# Changing a nanobody against a putative pterin-4-alpha-carbinolamine dehydratase

The target is a bacterial protein, a putative pterin-4-alpha-carbinolamine dehydratase. Its binding site combines the N-terminal tail, a helix running into an acidic loop, and the face of a later helix.

Target sequence: MADKMDARQIKEALASLPGWRLNEAYTGIKGDKSPHDAIERAFDFPDFSAAWGFMNRCALEAEKGDHHPDWSNCYNQVVVRLTTHHCGGVSELDFALARRMNAFCNQR

Starting nanobody: QVQLQESGGGLVQPGGSLRLSCIASGRTFGISKMGWFRQVPGKERTFVSGIVIRIDFTYYVNSVKGRFTISRDRAKNTVYLQMNSLKPEDTAVYYCAAREGERDEVYWGQGTQVTVSS

Residues are numbered sequentially along each chain, without an antibody numbering scheme. At the start, the nanobody's framework and CDR3 surround target M1, and CDR1 grips target D66. CDR2 lies across target K64, G65, L93 and A96.

All structures and binding effects here are computed, and none is measured. Each candidate changes the nanobody and is compared with the parent, the best design so far.

## R99A

What does R99A, in CDR3, do? It is predicted to weaken binding greatly. The parent's arginine touches target M1 and hydrogen-bonds to target H86, whereas the candidate cannot be placed reliably. Alanine probably lacks the reach or the charge needed here.

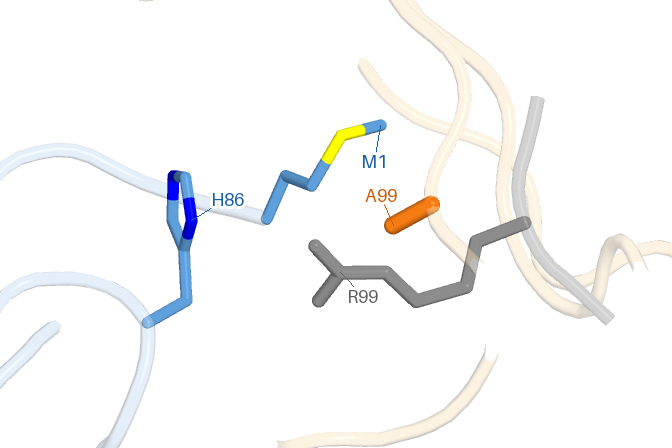
R99A beside target M1 and H86, with the old side chain gray, the new one orange and target residues blue. Dashes in these pictures mark polar contacts in a single prediction; a bond that most other predictions lack is treated as absent in the text.

## K33P + R54T

How does K33P + R54T, spanning CDR1 and CDR2, fare? It is predicted to bind far worse, with no clear binding geometry. Binder K33 forms a salt bridge to target D66, and binder R54 hydrogen-bonds to target E63's backbone. Proline cannot supply that charge and threonine is short, so either could be responsible.

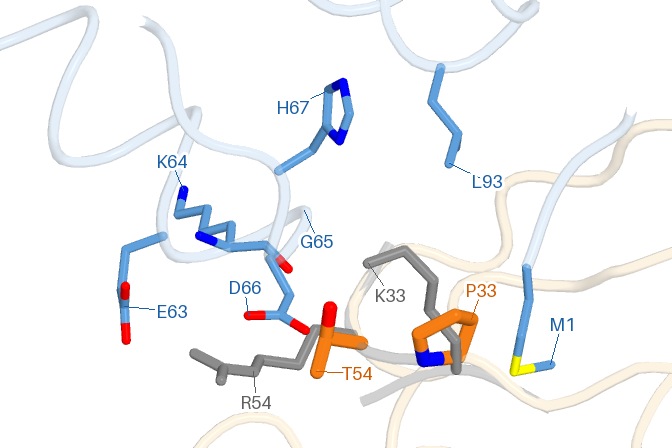
K33P + R54T overlaid on the parent's pose, near target E63, K64, G65 and D66.

## G101H + E102G

What follows from G101H + E102G, in CDR3? The candidate is expected to be a stronger binder and becomes the parent. Where glycine only grazes target D66, histidine rests against target E63 and D66 and hydrogen-bonds to E63's backbone, a bond binder R54 gives up. Binder position 102 loses its bonds to target H68 but keeps its backbone bond to D66. Both the added contact and the removal of an acid near D66 may help.

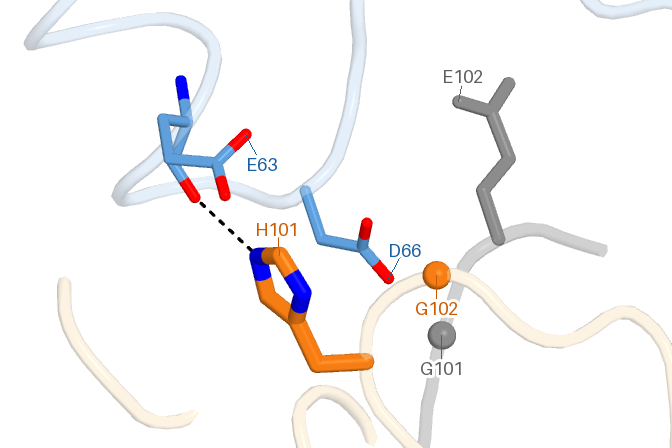
G101H + E102G at target E63 and D66, with the old binder overlaid on the new pose.

## K33H

What about K33H alone, in CDR1? This change is predicted to weaken binding. Histidine still touches target D66 but loses lysine's salt bridge, its hydrogen bonds to the target's G65 and D66 backbone, and its contact with target L93. Binder R99 now pairs with D66, apparently without making up the loss.

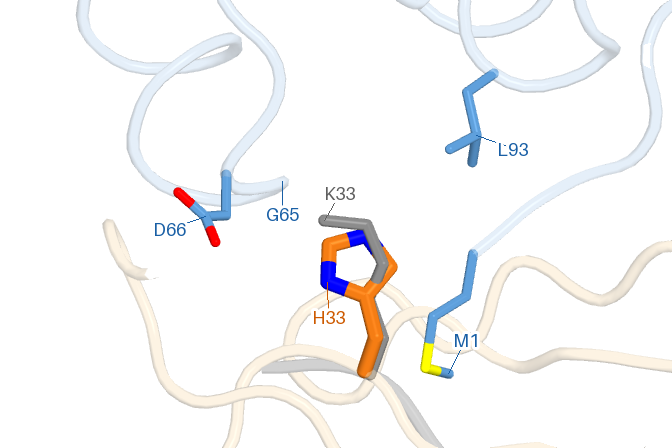
K33H with target M1, G65, D66 and L93.

## S32K + F57L + Y59R + A98T

How does S32K + F57L + Y59R + A98T, across all three CDRs, compare? It is expected to be a much weaker binder, and its placement is uncertain. The changes remove the serine that bonds to target D66 and both rings covering target E92 and L93. Losing that aromatic cover is a plausible cause, though not an isolated one.

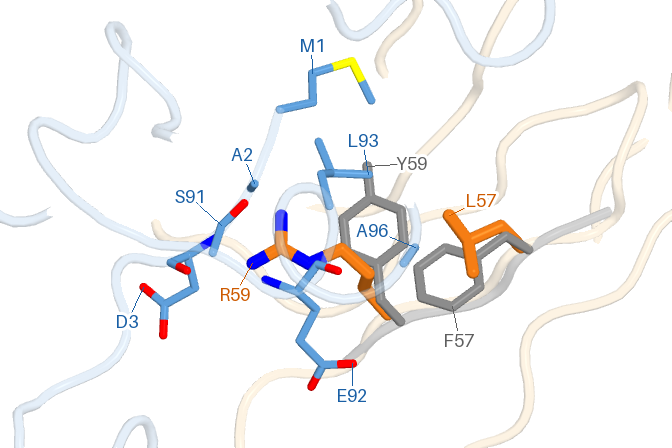
F57L and Y59R overlaid on the parent's pose, near target M1, E92, L93 and A96.

## G35L + V52L + I55S + H101K

What comes of G35L + V52L + I55S + H101K? Binding is predicted to weaken sharply, and no dependable complex emerges. The leucines add bulk near target M1 and G65, serine trims the side chain lying against target K64, and lysine replaces the ring at target E63. Crowding or lost packing could each contribute.

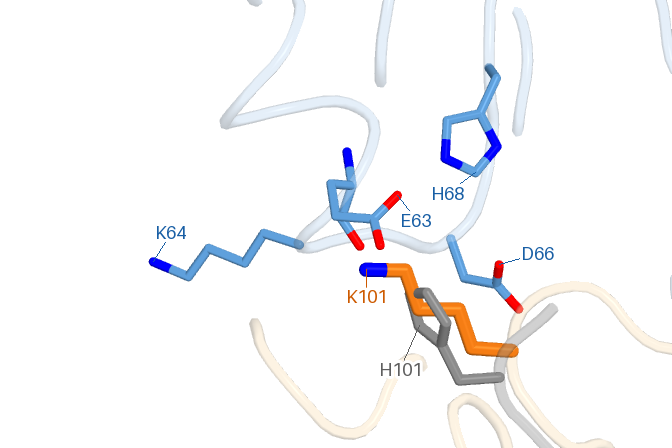
H101K overlaid on the parent's pose, near target E63, K64, D66 and H68.

## F57D + A98I

Where does F57D + A98I, in CDR2 and CDR3, lead? This candidate is predicted to bind far worse. Phenylalanine covers target E92, L93 and A96, but aspartate makes no lasting contact, and binder Y59 and H101 lose hydrogen bonds too. Binder position 98 stays marginal, so the likelier cause is an acid facing a greasy patch edged by glutamate.

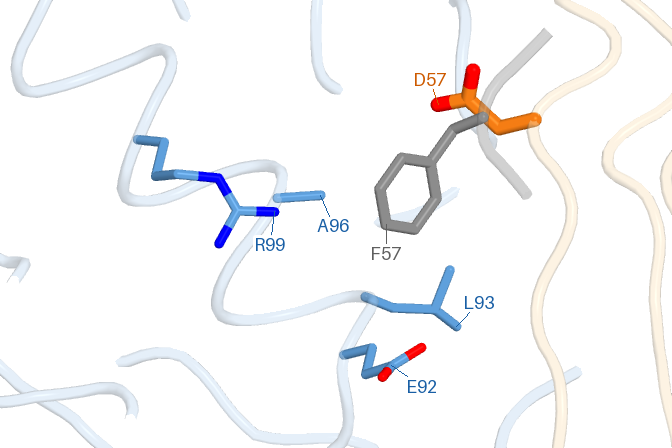
F57D with target E92, L93 and A96.

## K33M + R99Y + H101F

What is the effect of K33M + R99Y + H101F? It is predicted to weaken binding greatly, leaving the binder's position unresolved. Methionine cannot keep the salt bridge to target D66, nor phenylalanine a side-chain bond to target E63. With the arginine also gone, this acidic stretch probably lacks suitable partners.

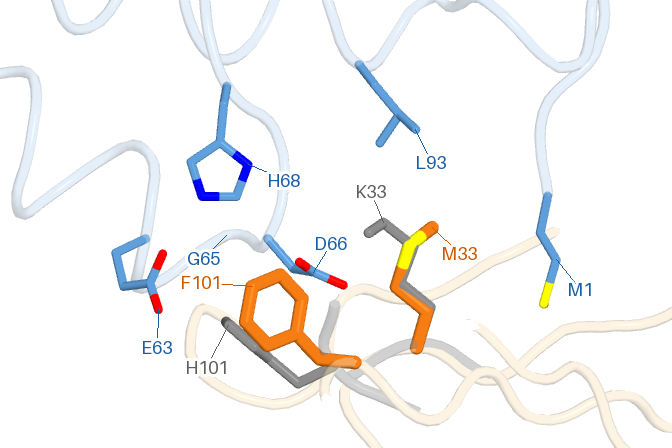
K33M and H101F overlaid on the parent's pose, near target E63, G65 and D66.

## R54N

Does R54N, in CDR2, make a difference? It is predicted to bind about as well as the parent, which is retained. Asparagine keeps the contact with target K64 and adds a hydrogen bond to its backbone, suggesting that arginine's charge is dispensable here.

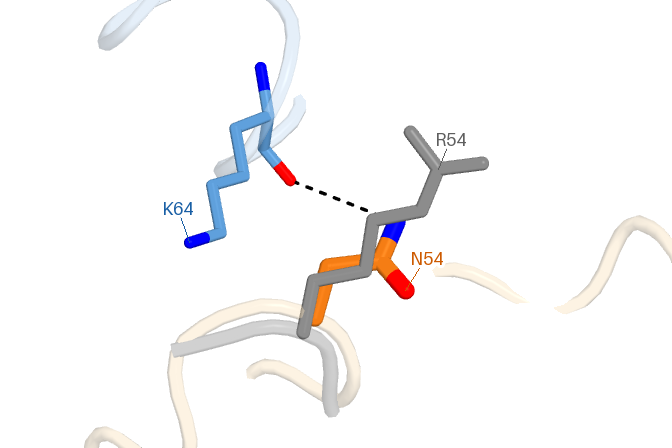
R54N beside target K64.

## G35N + G102A

What happens with G35N + G102A, in CDR1 and CDR3? The candidate is expected to be a far weaker binder, with no trustworthy placement. Binder G35 lies just by target M1, and binder G102 bonds through its backbone to target D66. Side chains might crowd the interface or distort a loop, but these sparse contacts do not settle it.

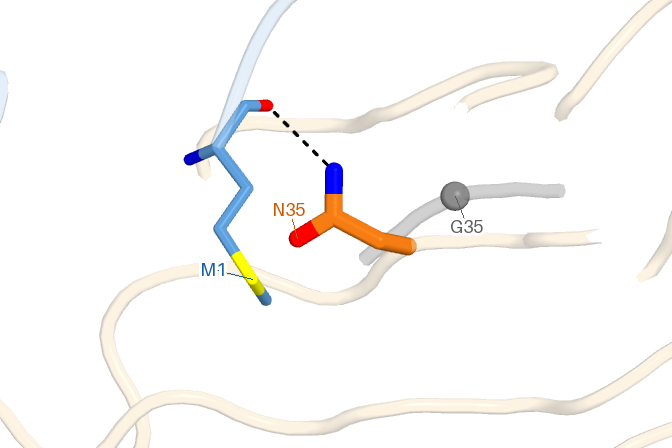
G35N near target M1.

## K33T + F57L + A98D + V106G

How does K33T + F57L + A98D + V106G turn out? It is predicted to bind much worse, and the complex is poorly defined. The lysine paired with target D66 goes, and the side chains touching target L93 and M1 shrink. An acid also arrives near greasy M1, so several causes are possible.

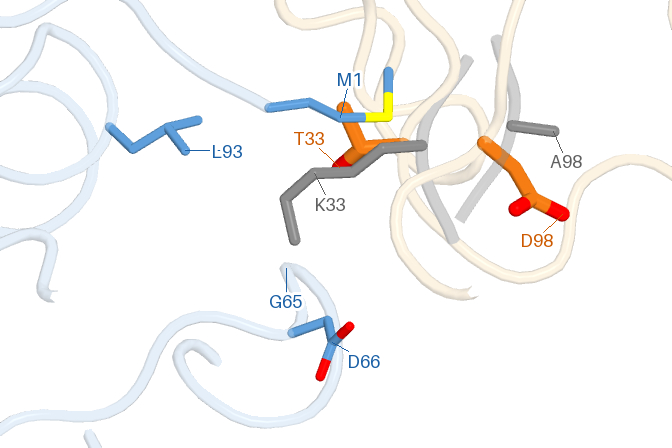
K33T and A98D overlaid on the parent's pose, near target M1, G65, D66 and L93.

## K33H + G35F + Y59N

What does K33H + G35F + Y59N bring? Predicted binding weakens severely, with no convincing orientation on the target. K33H alone costs less, which points to added harm from the new ring near target M1, the lost tyrosine over target E92 and L93, or both.

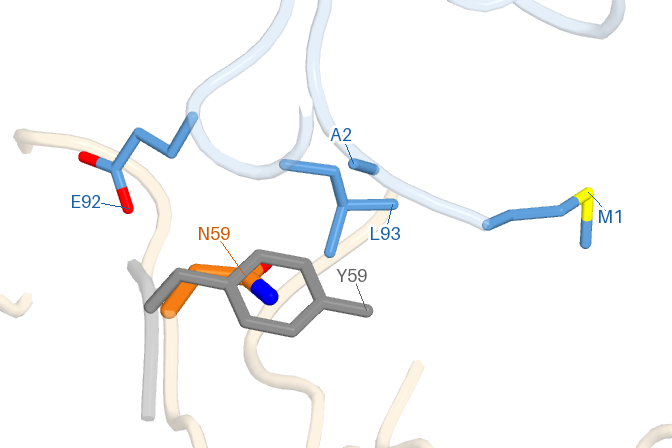
Y59N with target M1, A2, E92 and L93.

## K33W + M34L + R54S

And K33W + M34L + R54S? It is expected to be a much weaker binder and finds no well-defined fit. Bulky tryptophan cannot form lysine's salt bridge to target D66, and serine offers target K64 less surface. Binder M34 hardly meets the target, though its change cannot be cleared.

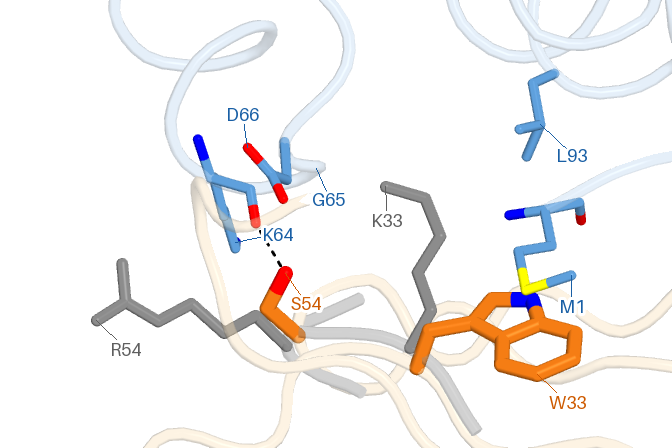
K33W and R54S near target K64, G65, D66 and L93.

## Y59D

What does Y59D, in CDR2, do by itself? It is predicted to weaken binding greatly. Tyrosine spans target M1, A2, E92 and L93 and bonds to M1's backbone, while aspartate reaches only target A2 and D3's backbone. The salt bridges from binder K33 to target D66 and binder K65 to target E92 also vanish. The ring seems to brace the wider interface.

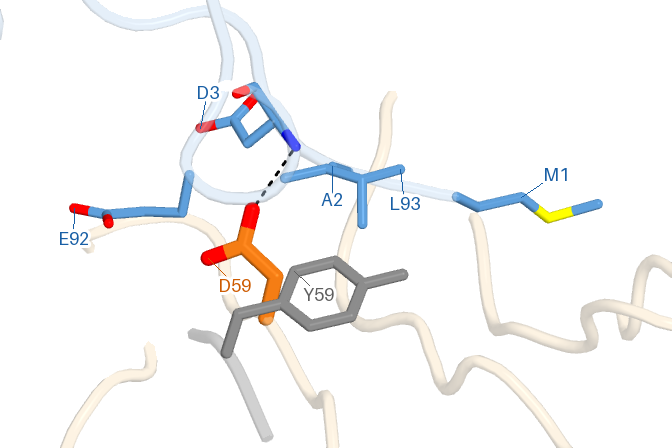
Y59D with target M1, A2, D3, E92 and L93.

## G35V + Y59T + E100D

How does G35V + Y59T + E100D compare? It is predicted to bind far worse, and its position remains in doubt. Threonine is probably too short to link target M1 and L93 as tyrosine does. The other changes alter residues that only brush target M1 and D66, and their share is unknown.

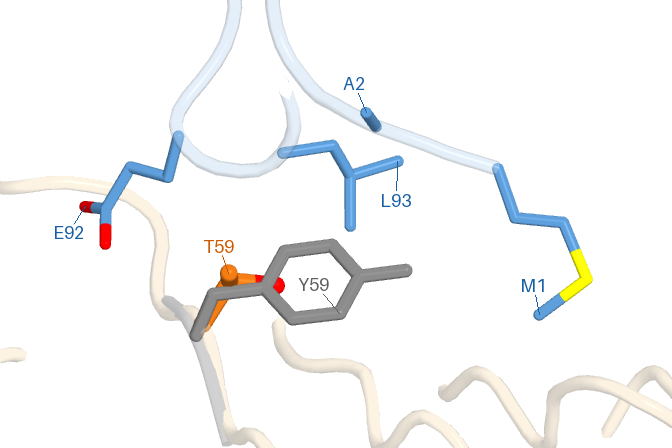
Y59T overlaid on the parent's pose, near target M1, A2, E92 and L93.

## K33H + I55L + R99K

What results from K33H + I55L + R99K? The combination is predicted to strengthen binding and becomes the parent. Binder H33 gives up the salt bridge to target D66 but bonds to target G65's backbone. Binder K99 takes over that bridge and touches target M1, which arginine only skims. Leucine extends the contact at target K64 to G65. Since K33H alone is unfavorable, its companions probably compensate.

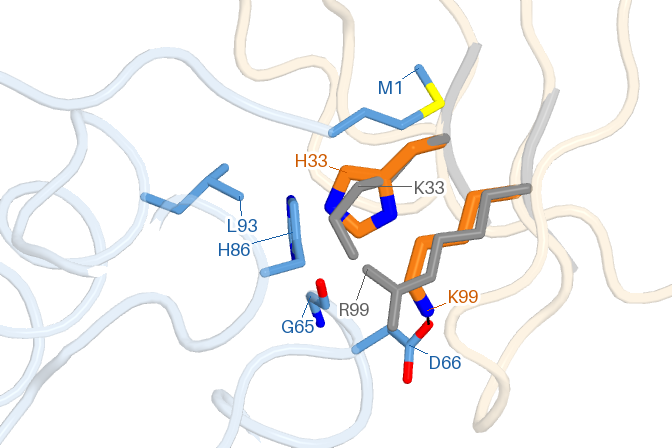
K33H and R99K with target M1, G65, D66 and H86.

## R54G

What about R54G, in CDR2? This candidate is expected to be a weaker binder. Glycine almost loses touch with target K64, and binder H101 loses its hydrogen bond to target E63. Given that asparagine is tolerated, a side chain here may matter for packing or for steadying the loop.

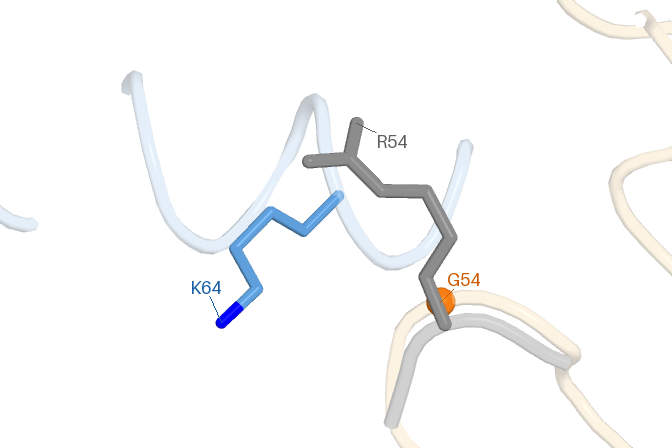
R54G beside target K64.

## F29S + I31L + R54N + V106L

How does F29S + I31L + R54N + V106L fare? It is predicted to bind better and is carried forward as the parent. Binder positions 29 and 31 make no sustained target contact before or after, while N54 and L106 keep their contacts with target K64 and M1. Binder H33 shifts from target G65 and D66 to M1, which binder A97 releases. Leucine may fit M1 more snugly, but the contacts do not clearly explain the gain.

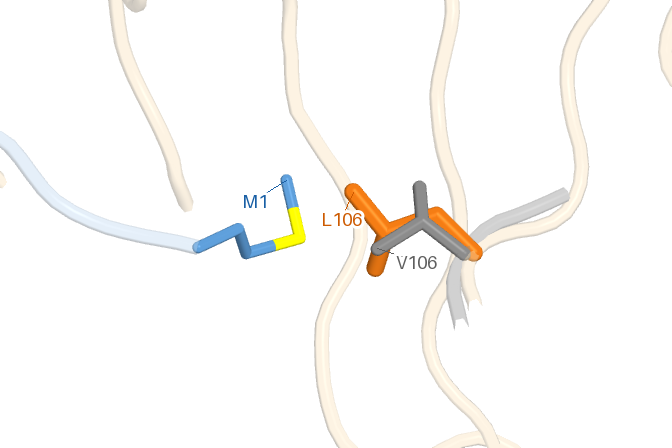
V106L beside target M1.

## L55W

What does L55W, in CDR2, do? It is predicted to strengthen binding and is kept. Leucine touches only target K64 and G65, whereas tryptophan also reaches target E61, A96, L97 and R100. It hydrogen-bonds to E61's backbone, and its own backbone bonds to R100. The broad ring, with its NH donor, appears to suit the space between these helices.

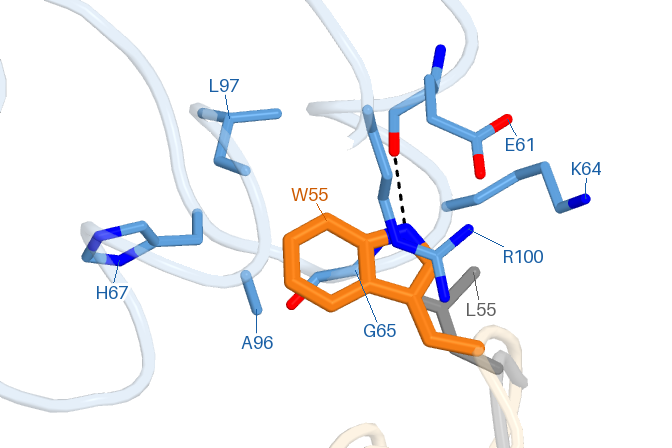
L55W among target E61, K64, G65, A96, L97 and R100.

## What the target wants

The L55W candidate is the best overall, predicted to bind far better than the start, with a confidently modelled interface. It carries F29S + I31L + K33H + R54N + I55W + R99K + G101H + E102G + V106L.

Final nanobody: QVQLQESGGGLVQPGGSLRLSCIASGRTSGLSHMGWFRQVPGKERTFVSGIVINWDFTYYVNSVKGRFTISRDRAKNTVYLQMNSLKPEDTAVYYCAAKEHGRDELYWGQGTQVTVSS

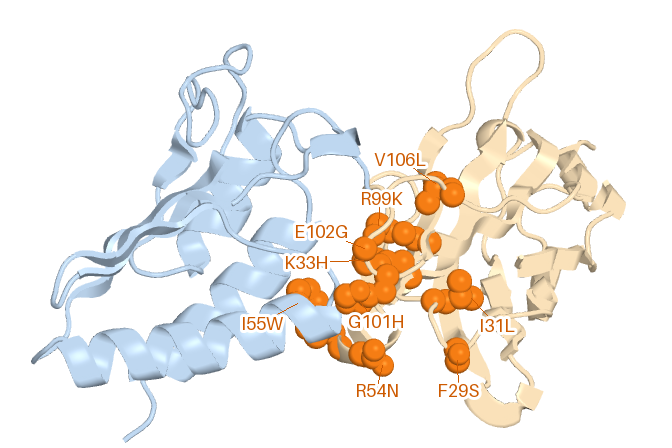
The final complex, with the target pale blue, the binder pale orange and side chains that differ from the start as orange spheres.

The predictions favor aromatic rings in CDR2: W55 between the target's helices, F57 over target A96, and Y59 linking the target's N-terminus to E92 and L93. Binder N54 suffices beside target K64, and binder K65 pairs with target E92. Target M1 sits among binder H33, F37, F47 and L106, a largely greasy setting.

At the acidic loop, the predictions favor a lysine paired with target D66, from binder position 33 or 99. Hydrogen bonds from binder S32, H101 and the G102 backbone support it.

They argue against acids at binder position 59 and probably 57, alanine at 99, glycine at 54, and K33H without accompanying changes. Enlarging binder G35 also looks risky, although it is only ever tried in combination.